# A minibinder for a putative phage integrase from Termititenax

Target sequence: MKICNETEIKKLFGDRKTPSETLYYMALCYYSALRVSEALQYDGSNIITGKGGHERFVYFSKEAEKYAADVNSKQLTRHAIYNRVYRASARALGYGISPHDLRRSRATVLYKKTHNISKIQMLLGHKDASTTFQYIIYEENDVEKTYRFCFSR

Starting binder sequence: QEEVRERLLEIMLESEEGDEDVIREMVEAVAEVKGLSEEQVEELVDEALDDDDIFDEYMDYAVQ

In silico complex, binder last:
């Protein structure tokens, strides 16, 4: 599991070799925190219907809007999105990530800024707060790094 | 285990097929290690195609 910081996100979206279509889906998964299947079906509405018929609000970011005009998304598969995100990140960052890593990274960034787990739960469309905690609390490396830094010389 | 993960990553990166063929190939790679029957493979493929979260679990595992 990989979590990108804001510096890495800037590198990822700033890579000029990455096609606009790929940048669009990365922006939906990061800034809007959408699942891949939701991103493929996204039509620009401020509301989506997720798994189980549950509706939630979608923040359609200026970053995603920037690339929307160049996109012809009707031909992409879910696996193709994973492939494209992996290749783009490997090129831009030196290691491959998934769209799910982007979604978790966004949740982590927003949690650090707001400290409001309930708002993150709503953004992610989680029915159970424990699922949202798994997204954030599996940042064991952040806690472990802080602990090591505080108690090592 | 790591060999299985690397196999799934290869499938994800190199396949030009559709989602059903990709997920079937991934399920078959796991089944080979776990000794699953053809019937169990079909059930797992159907589950992954019916549930986006299960589909995503195979892909996320490959990327780890």
């Amino acid at each position: 599991m990989k979590i990108c910081n804001e510096t890495e996100i800037k590198k990822l979206f700033g890579d000029r070799k990455t096609p606009s279509e790929t940048l669009y889906y990365m922006a939906l998964c990061y800034y809007s925190a959408l699942r891949v299947s939701e991103a493929l079906q996204y039509d620009g509405s401020n509301i989506i219907t997720g798994k189980g018929g549950h509706e939630r609000f979608v923040y359609f970011s200026k970053e995603a809007e920037k690339y929307a005009a160049d996109v012809n998304s009707k031909q992409l598969t879910r696996h193709a999105i994973y492939n494209r995100v992996y290749r783009a990140s490997a090129r831009a960052l030196g290691y491959g990530i998934s769209p799910h890593d982007l979604r978790r990274s966004r949740a982590t960034v927003l949690y650090k800024k707001t400290h409001n787990i309930s708002k993150i739960q709503m953004l992610l469309g989680h029915k159970d707060a424990s699922t949202t905690f798994q997204y954030i609390i599996y940042e064991e490396n952040d806690v472990e790094k802080t602990y090591r830094f505080c108690f090592s010389r | 285990q790591e060999e299985v993960r690397e196999r799934l990553l290869e499938i994800m990166l190199e396949s030009e097929e559709g989602d059903e063929d990709v997920i079937r190939e991934m399920v078959e790679a796991v089944a080979e290690v776990k000794g699953l029957s053809e019937e169990q493979v079909e059930e797992l493929v159907d589950e992954a195609l019916d549930d986006d979260d299960i589909f995503d679990e195979y892909m996320d595992y490959a990327v780890q």

All structures and binding outcomes described here come from computation, and none has been measured.

## The binder's first helix and its neighbours

The first candidate changes the binder's Met12 to Val, Ala48 to Trp and Val63 to Thr. Following these substitutions, the binder is predicted to bind far less tightly than the starting design. Met12 lies against the target's Tyr82 and Tyr86, whereas the shorter valine keeps only a backbone hydrogen bond to Asn83. Thr63 still meets the target's Tyr86 but loses Lys2, Ile97 and Ser98, and Trp48, like the alanine, only grazes Arg78. Lost packing is a plausible cause, though no single substitution can be blamed. The starting design remains the running best.

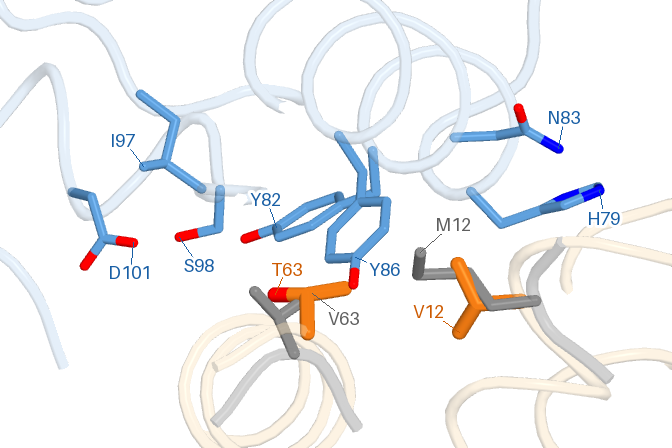
Val63 to Thr and Met12 to Val near the target's Tyr82, Asn83 and Tyr86, with old side chains gray, new ones orange and target residues blue. In every panel, a dashed line is a polar contact in that particular model; the text follows the consensus of the predictions, so the two can differ.

The next variant, with Glu14 to Gln and Asp19 to Glu, is predicted to engage the target more strongly than the running best. Position 19, in helix 2, keeps its salt bridge to the target's Arg78 and its hydrogen bonds to the backbone of Arg78 and His79. Glutamate is one carbon longer and also rests against His79. The binder's Glu16 gains contacts with the target's His79, Ala80 and Arg84, although its Asp53 loses a salt bridge to Arg35. Gln14 makes no lasting contact, so the longer acid is the likelier contributor. Both substitutions carry forward.

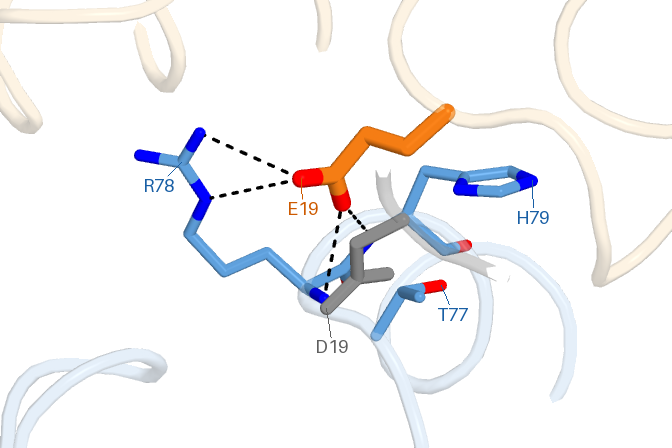
Asp19 to Glu beside the target's Thr77, Arg78 and His79.

Swapping Met12 to Leu, Val45 to Ala and Tyr58 to Phe is expected to give a stronger binder. Leu12 gives up the target's Tyr86 but nestles against His79, Tyr82 and Asn83, keeping the backbone hydrogen bond. Leucine branches farther from the backbone than valine, which may let it fill this site better. Position 45 stays clear of the target, and Phe58 loses the tyrosine's contact with the target's Phe149. The gain belongs to the set, which becomes the running best.

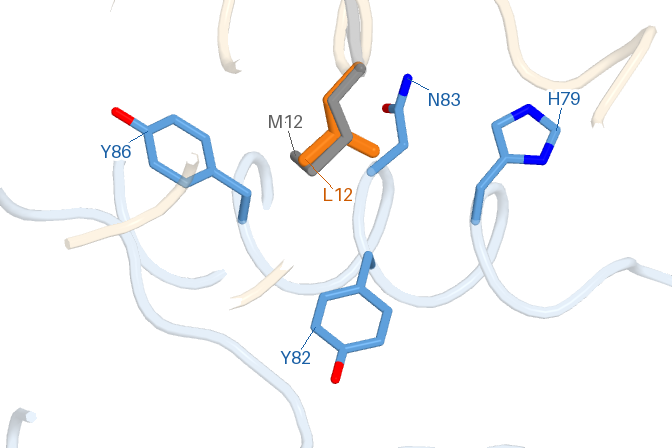
Met12 to Leu among the target's His79, Tyr82, Asn83 and Tyr86.

Leu9 to Phe, Leu12 to Ile and Glu19 to Met, versus the running best: far weaker in the prediction. No reliable complex emerges, so we can reason only from the old contacts. Methionine cannot form Glu19's salt bridge to the target's Arg78, and phenylalanine adds bulk where Leu9 meets the target's Tyr86. Isoleucine, like valine, branches next to the backbone and may fit position 12 poorly.

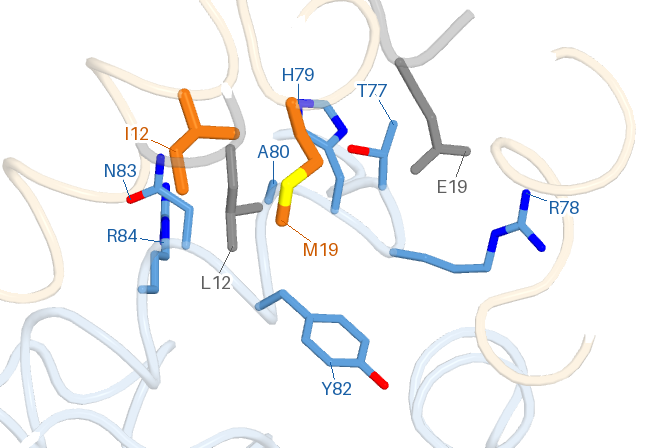
Glu19 to Met and Leu12 to Ile, overlaid on the running best's pose near the target's Arg78, His79 and Tyr82.

## Around the target's His79

Against the target, the form with Val22 to Ser and Gln64 to Tyr is predicted to perform far worse than the running best. Ser22 trades valine's nonpolar contact with the target's His79 for a hydrogen bond. The binder's Glu16 and Glu19 each lose a hydrogen bond to that histidine, while Leu12 gains one. At the chain's end, Tyr64 settles against the target's Met1. New contacts do not guarantee a gain, and His79 may be better served by a nonpolar neighbour.

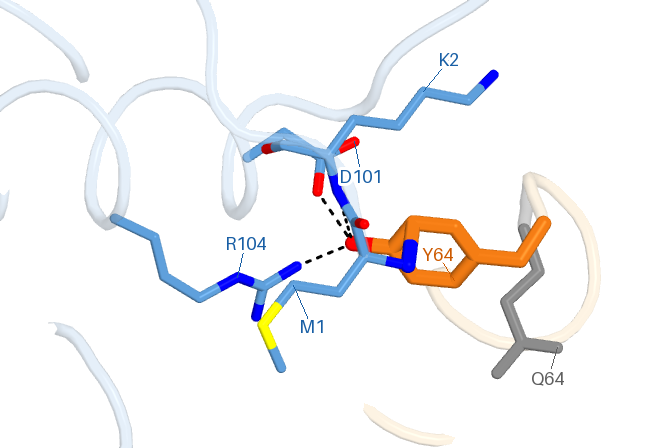
Gln64 to Tyr near the target's Met1 and Lys2.

Following Glu16 to Leu, Glu17 to Thr and Val22 to Tyr, the binder is expected to bind far less tightly, and its placement becomes uncertain. In the running best, Glu16 reaches from a loop to the target's Ala80, Asn83 and Arg84, pairing with the arginine's charge. Leucine cannot make that pair. Tyrosine may also crowd the target's His79, while the replaced Glu17 only brushes it.

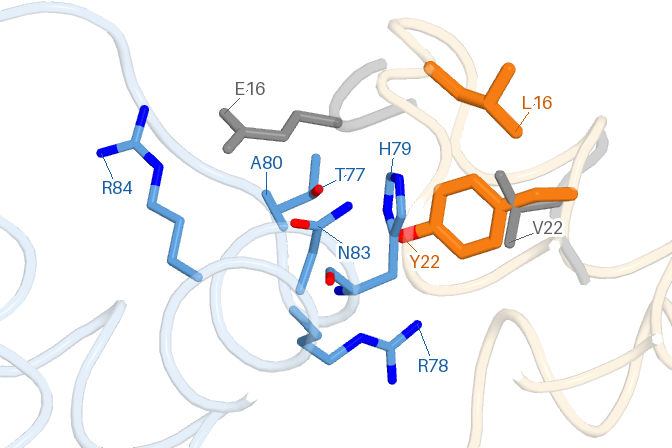
Glu16 to Leu and Val22 to Tyr, overlaid on the running best's pose near the target's His79, Ala80 and Arg84.

The variant with Glu16 to Leu, Gly18 to His, Val22 to Ala and Asp51 to Glu is modelled as engaging the target far less strongly, with no dependable binding position. The salt bridge to the target's Arg84 is again removed, and alanine offers His79 less surface than valine. Replacing Gly18 may restrict the loop, and Glu51 lengthens the acid that pairs with the target's Lys51. These effects cannot be separated.

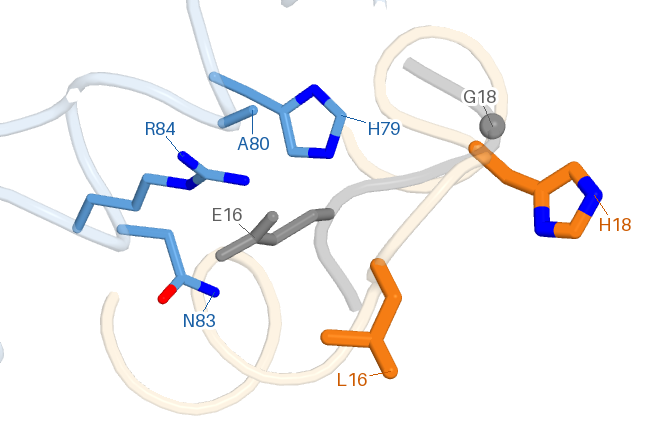
Glu16 to Leu and Gly18 to His, overlaid on the running best's pose near the target's His79 and Arg84.

Swapping Leu13 to Tyr, Val22 to Thr, Ala48 to Trp and Met59 to Ile leaves a far weaker predicted binder that cannot be placed with confidence. Leu13 sits among the target's Asn83, Tyr86 and Arg87, where tyrosine may be too large. Threonine puts a hydroxyl beside the target's His79, and isoleucine may lack the reach of Met59 toward His79 and Tyr82. Position 22 has now been varied in both size and polarity without benefit, though always alongside other substitutions.

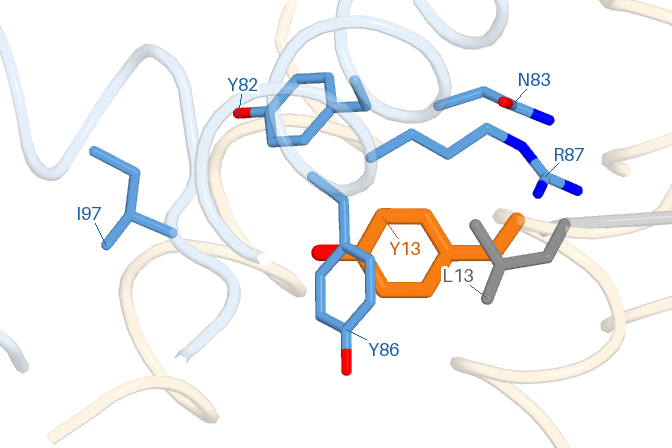
Leu13 to Tyr, overlaid on the running best's pose near the target's Asn83, Tyr86 and Arg87.

## The binder's outer surface and C-terminal end

Glu43 to Ser and Glu57 to Leu, versus the running best: predicted to be about equivalent. These positions, in helices 3 and 4, make no lasting contact with the target before or after. Removing these acids seems to matter little, presumably because neither has a partner across the interface. The running best is unchanged.

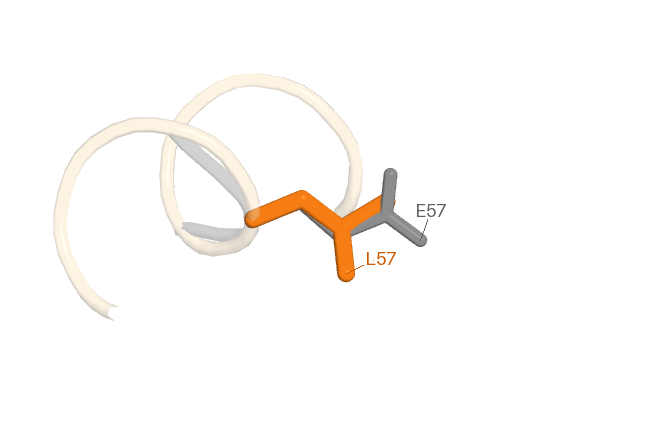
Glu57 to Leu, with no target residue near enough to draw.

Against the target, the form with Asp21 to Ser, Val41 to Ile, Glu57 to Leu and Val63 to Leu is predicted to perform better than the running best. Positions 21, 41 and 57 stay out of contact. Leu63 merely skims the target's Tyr82, abandoning valine's contacts with Lys2, Tyr86, Ile97 and Ser98, and the binder shifts on the target. Its Asp52 gains packing against the target's Ser37, and its Asp56 against His100, while hydrogen bonds from Glu19 to His79 and Asp60 to Ser98 disappear. The contacts do not clearly explain the gain, but they show that Val63's are dispensable here. All four substitutions carry forward.

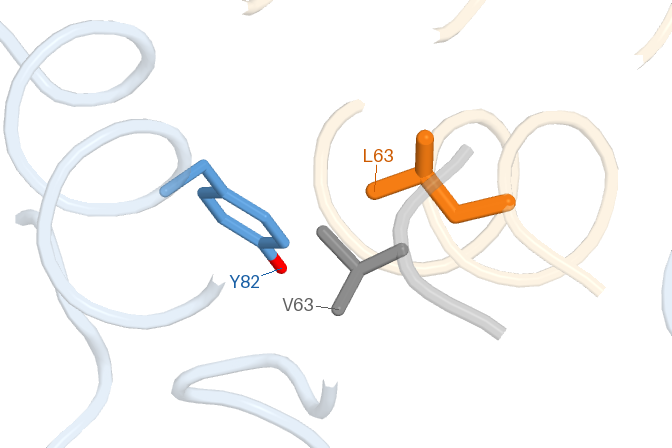
Val63 to Leu near the target's Tyr82, with the previous binder overlaid on the new pose.

## The target's tyrosines and basic residues

Following Leu9 to Phe, Glu19 to Gln, Leu36 to Ile and Phe55 to Leu, predicted binding is far weaker and no trustworthy complex forms. Glutamine has glutamate's shape but lacks the charge that pairs with the target's Arg78. Phe55 spans the target's Arg78, His79 and Tyr82, a surface that leucine may cover less well. Phe9 again adds bulk by the target's Tyr86, while Leu36 has no steady contact to lose.

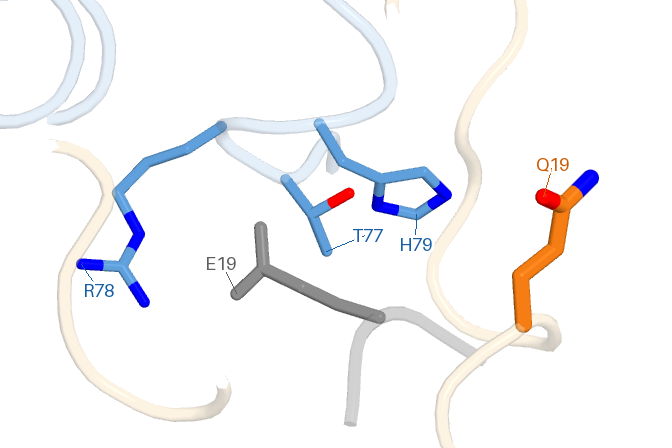
Glu19 to Gln, overlaid on the running best's pose beside the target's Thr77, Arg78 and His79.

The variant with Leu9 to Asn, Glu16 to Leu, Asp56 to Arg and Phe58 to Leu is expected to engage the target far less strongly, with its position unresolved. Asparagine makes a nonpolar contact with the target's Tyr86 polar, and Leu16 forfeits the salt bridge to Arg84. Asp56 hydrogen-bonds to the target's Tyr82 and lies against His100. Arginine reverses its charge, probably a poor match for so basic a surface.

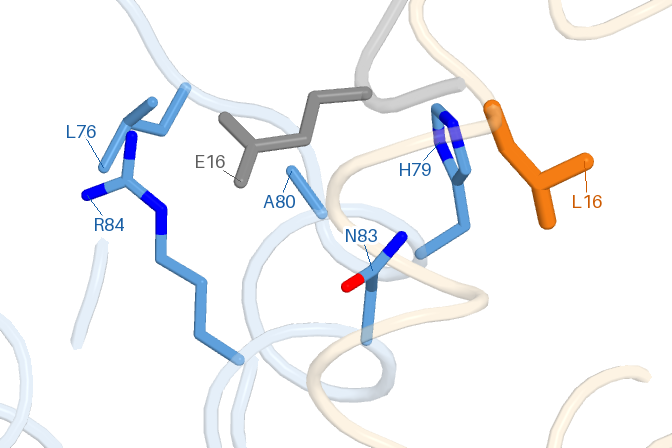
Glu16 to Leu, overlaid on the running best's pose near the target's Ala80, Asn83 and Arg84.

Swapping Leu9 to Ala, Asp53 to Glu and Asp56 to Tyr gives a far weaker binder in the model, again without a reliable placement. Alanine may be too short to reach the target's Tyr86. Glu53 keeps its charge but could misalign the salt bridges to the target's Arg35 and Lys51, and tyrosine puts a large ring where a small acid fits between Tyr82 and His100.

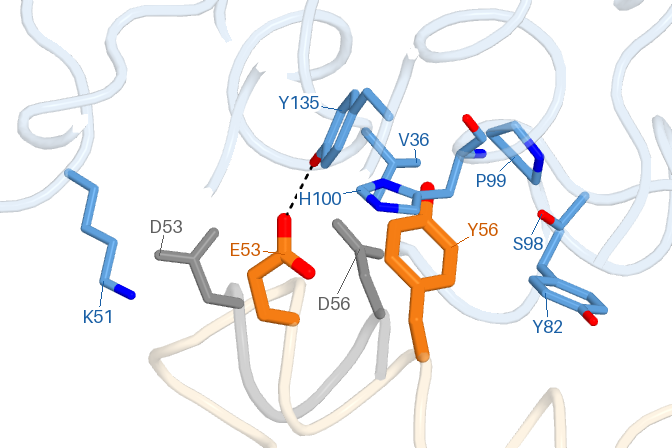
Asp56 to Tyr and Asp53 to Glu near the target's Lys51, Tyr82 and His100.

## The rim and the acidic contacts

Glu17 to Leu, Ala48 to Gly, Tyr61 to Phe and Gln64 to Ile, versus the running best: predicted to be far weaker, with no convincing complex. The original residues at most graze the target, so their contacts do not explain this. Glycine may destabilize helix 3, a reminder that the binder's own fold matters too.

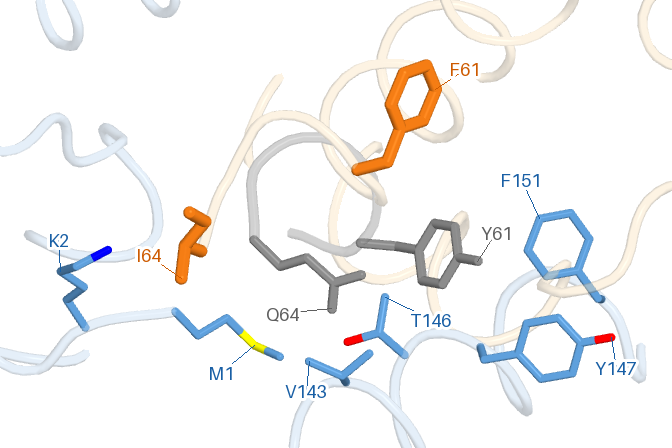
Gln64 to Ile and Tyr61 to Phe, overlaid on the running best's pose near the target's Met1, Lys2 and Tyr147.

Against the target, the form with Leu9 to Trp, Leu13 to Arg, Glu19 to His and Lys34 to Val is computed to perform far worse, and its placement is unreliable. Histidine removes the negative charge facing the target's Arg78, and Arg13 brings a positive one near Arg87. Tryptophan may crowd the target's Tyr86, while Lys34 lies outside the interface.

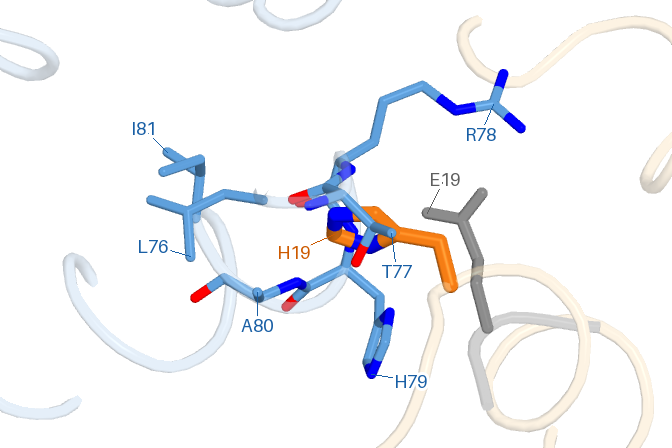
Glu19 to His, overlaid on the running best's pose near the target's Thr77, Arg78 and His79.

Following Leu44 to Ile, Asp56 to His and Asp60 to His, the binder is predicted to bind far less tightly and finds no dependable position. Asp60 hydrogen-bonds to the target's His100 and forms a salt bridge with Arg104. Histidine would ease its repulsion from the target's Asp101 but sacrifice that bridge, while His56 may disturb the hydrogen bond to Tyr82. Leu44 makes no lasting target contact.

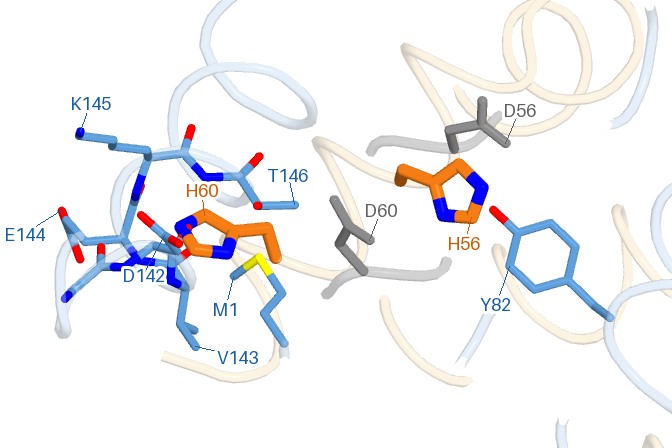
Asp60 to His and Asp56 to His, overlaid on the running best's pose near the target's Met1, Tyr82 and Asp142.

## The interface as a whole

The overall best design carries Met12 to Leu, Glu14 to Gln, Asp19 to Glu, Asp21 to Ser, Val41 to Ile, Val45 to Ala, Glu57 to Leu, Tyr58 to Phe and Val63 to Leu. It is predicted to bind far better than the start, with a confidently modelled interface.

Final binder sequence: QEEVRERLLEILLQSEEGEESVIREMVEAVAEVKGLSEEQIEELADEALDDDDIFDLFMDYALQ

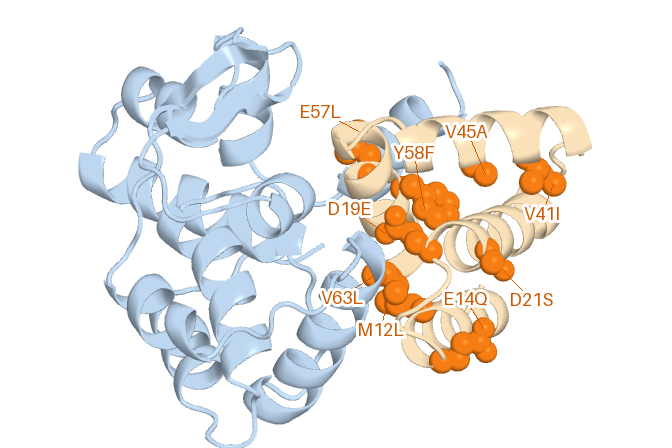
The final complex, with the target pale blue, the binder pale orange and side chains that differ from the start as orange spheres.

The predictions favor nonpolar cover for the target helix bearing His79, Tyr82, Asn83 and Tyr86. The binder supplies it with leucines at 9, 12 and 13, together with Val22, Phe55 and Met59.

Around that patch, they favor acids facing the target's basic residues: binder Glu16 for Arg84, Glu19 and Asp52 for Arg78, Asp51 and Asp53 for Lys51, Asp53 also for Arg35, and Asp60 for Arg104. The binder's Asp56 provides a small hydrogen-bonding partner for the target's Tyr82.

Because substitutions always come in groups, the warnings are inferences. The predictions disfavor removing the charges at binder positions 16, 19, 56 and 60, replacing Leu9, Leu13 or Val22, and placing valine or isoleucine at 12. Positions away from the target, such as 43 and 57, appear to allow more freedom.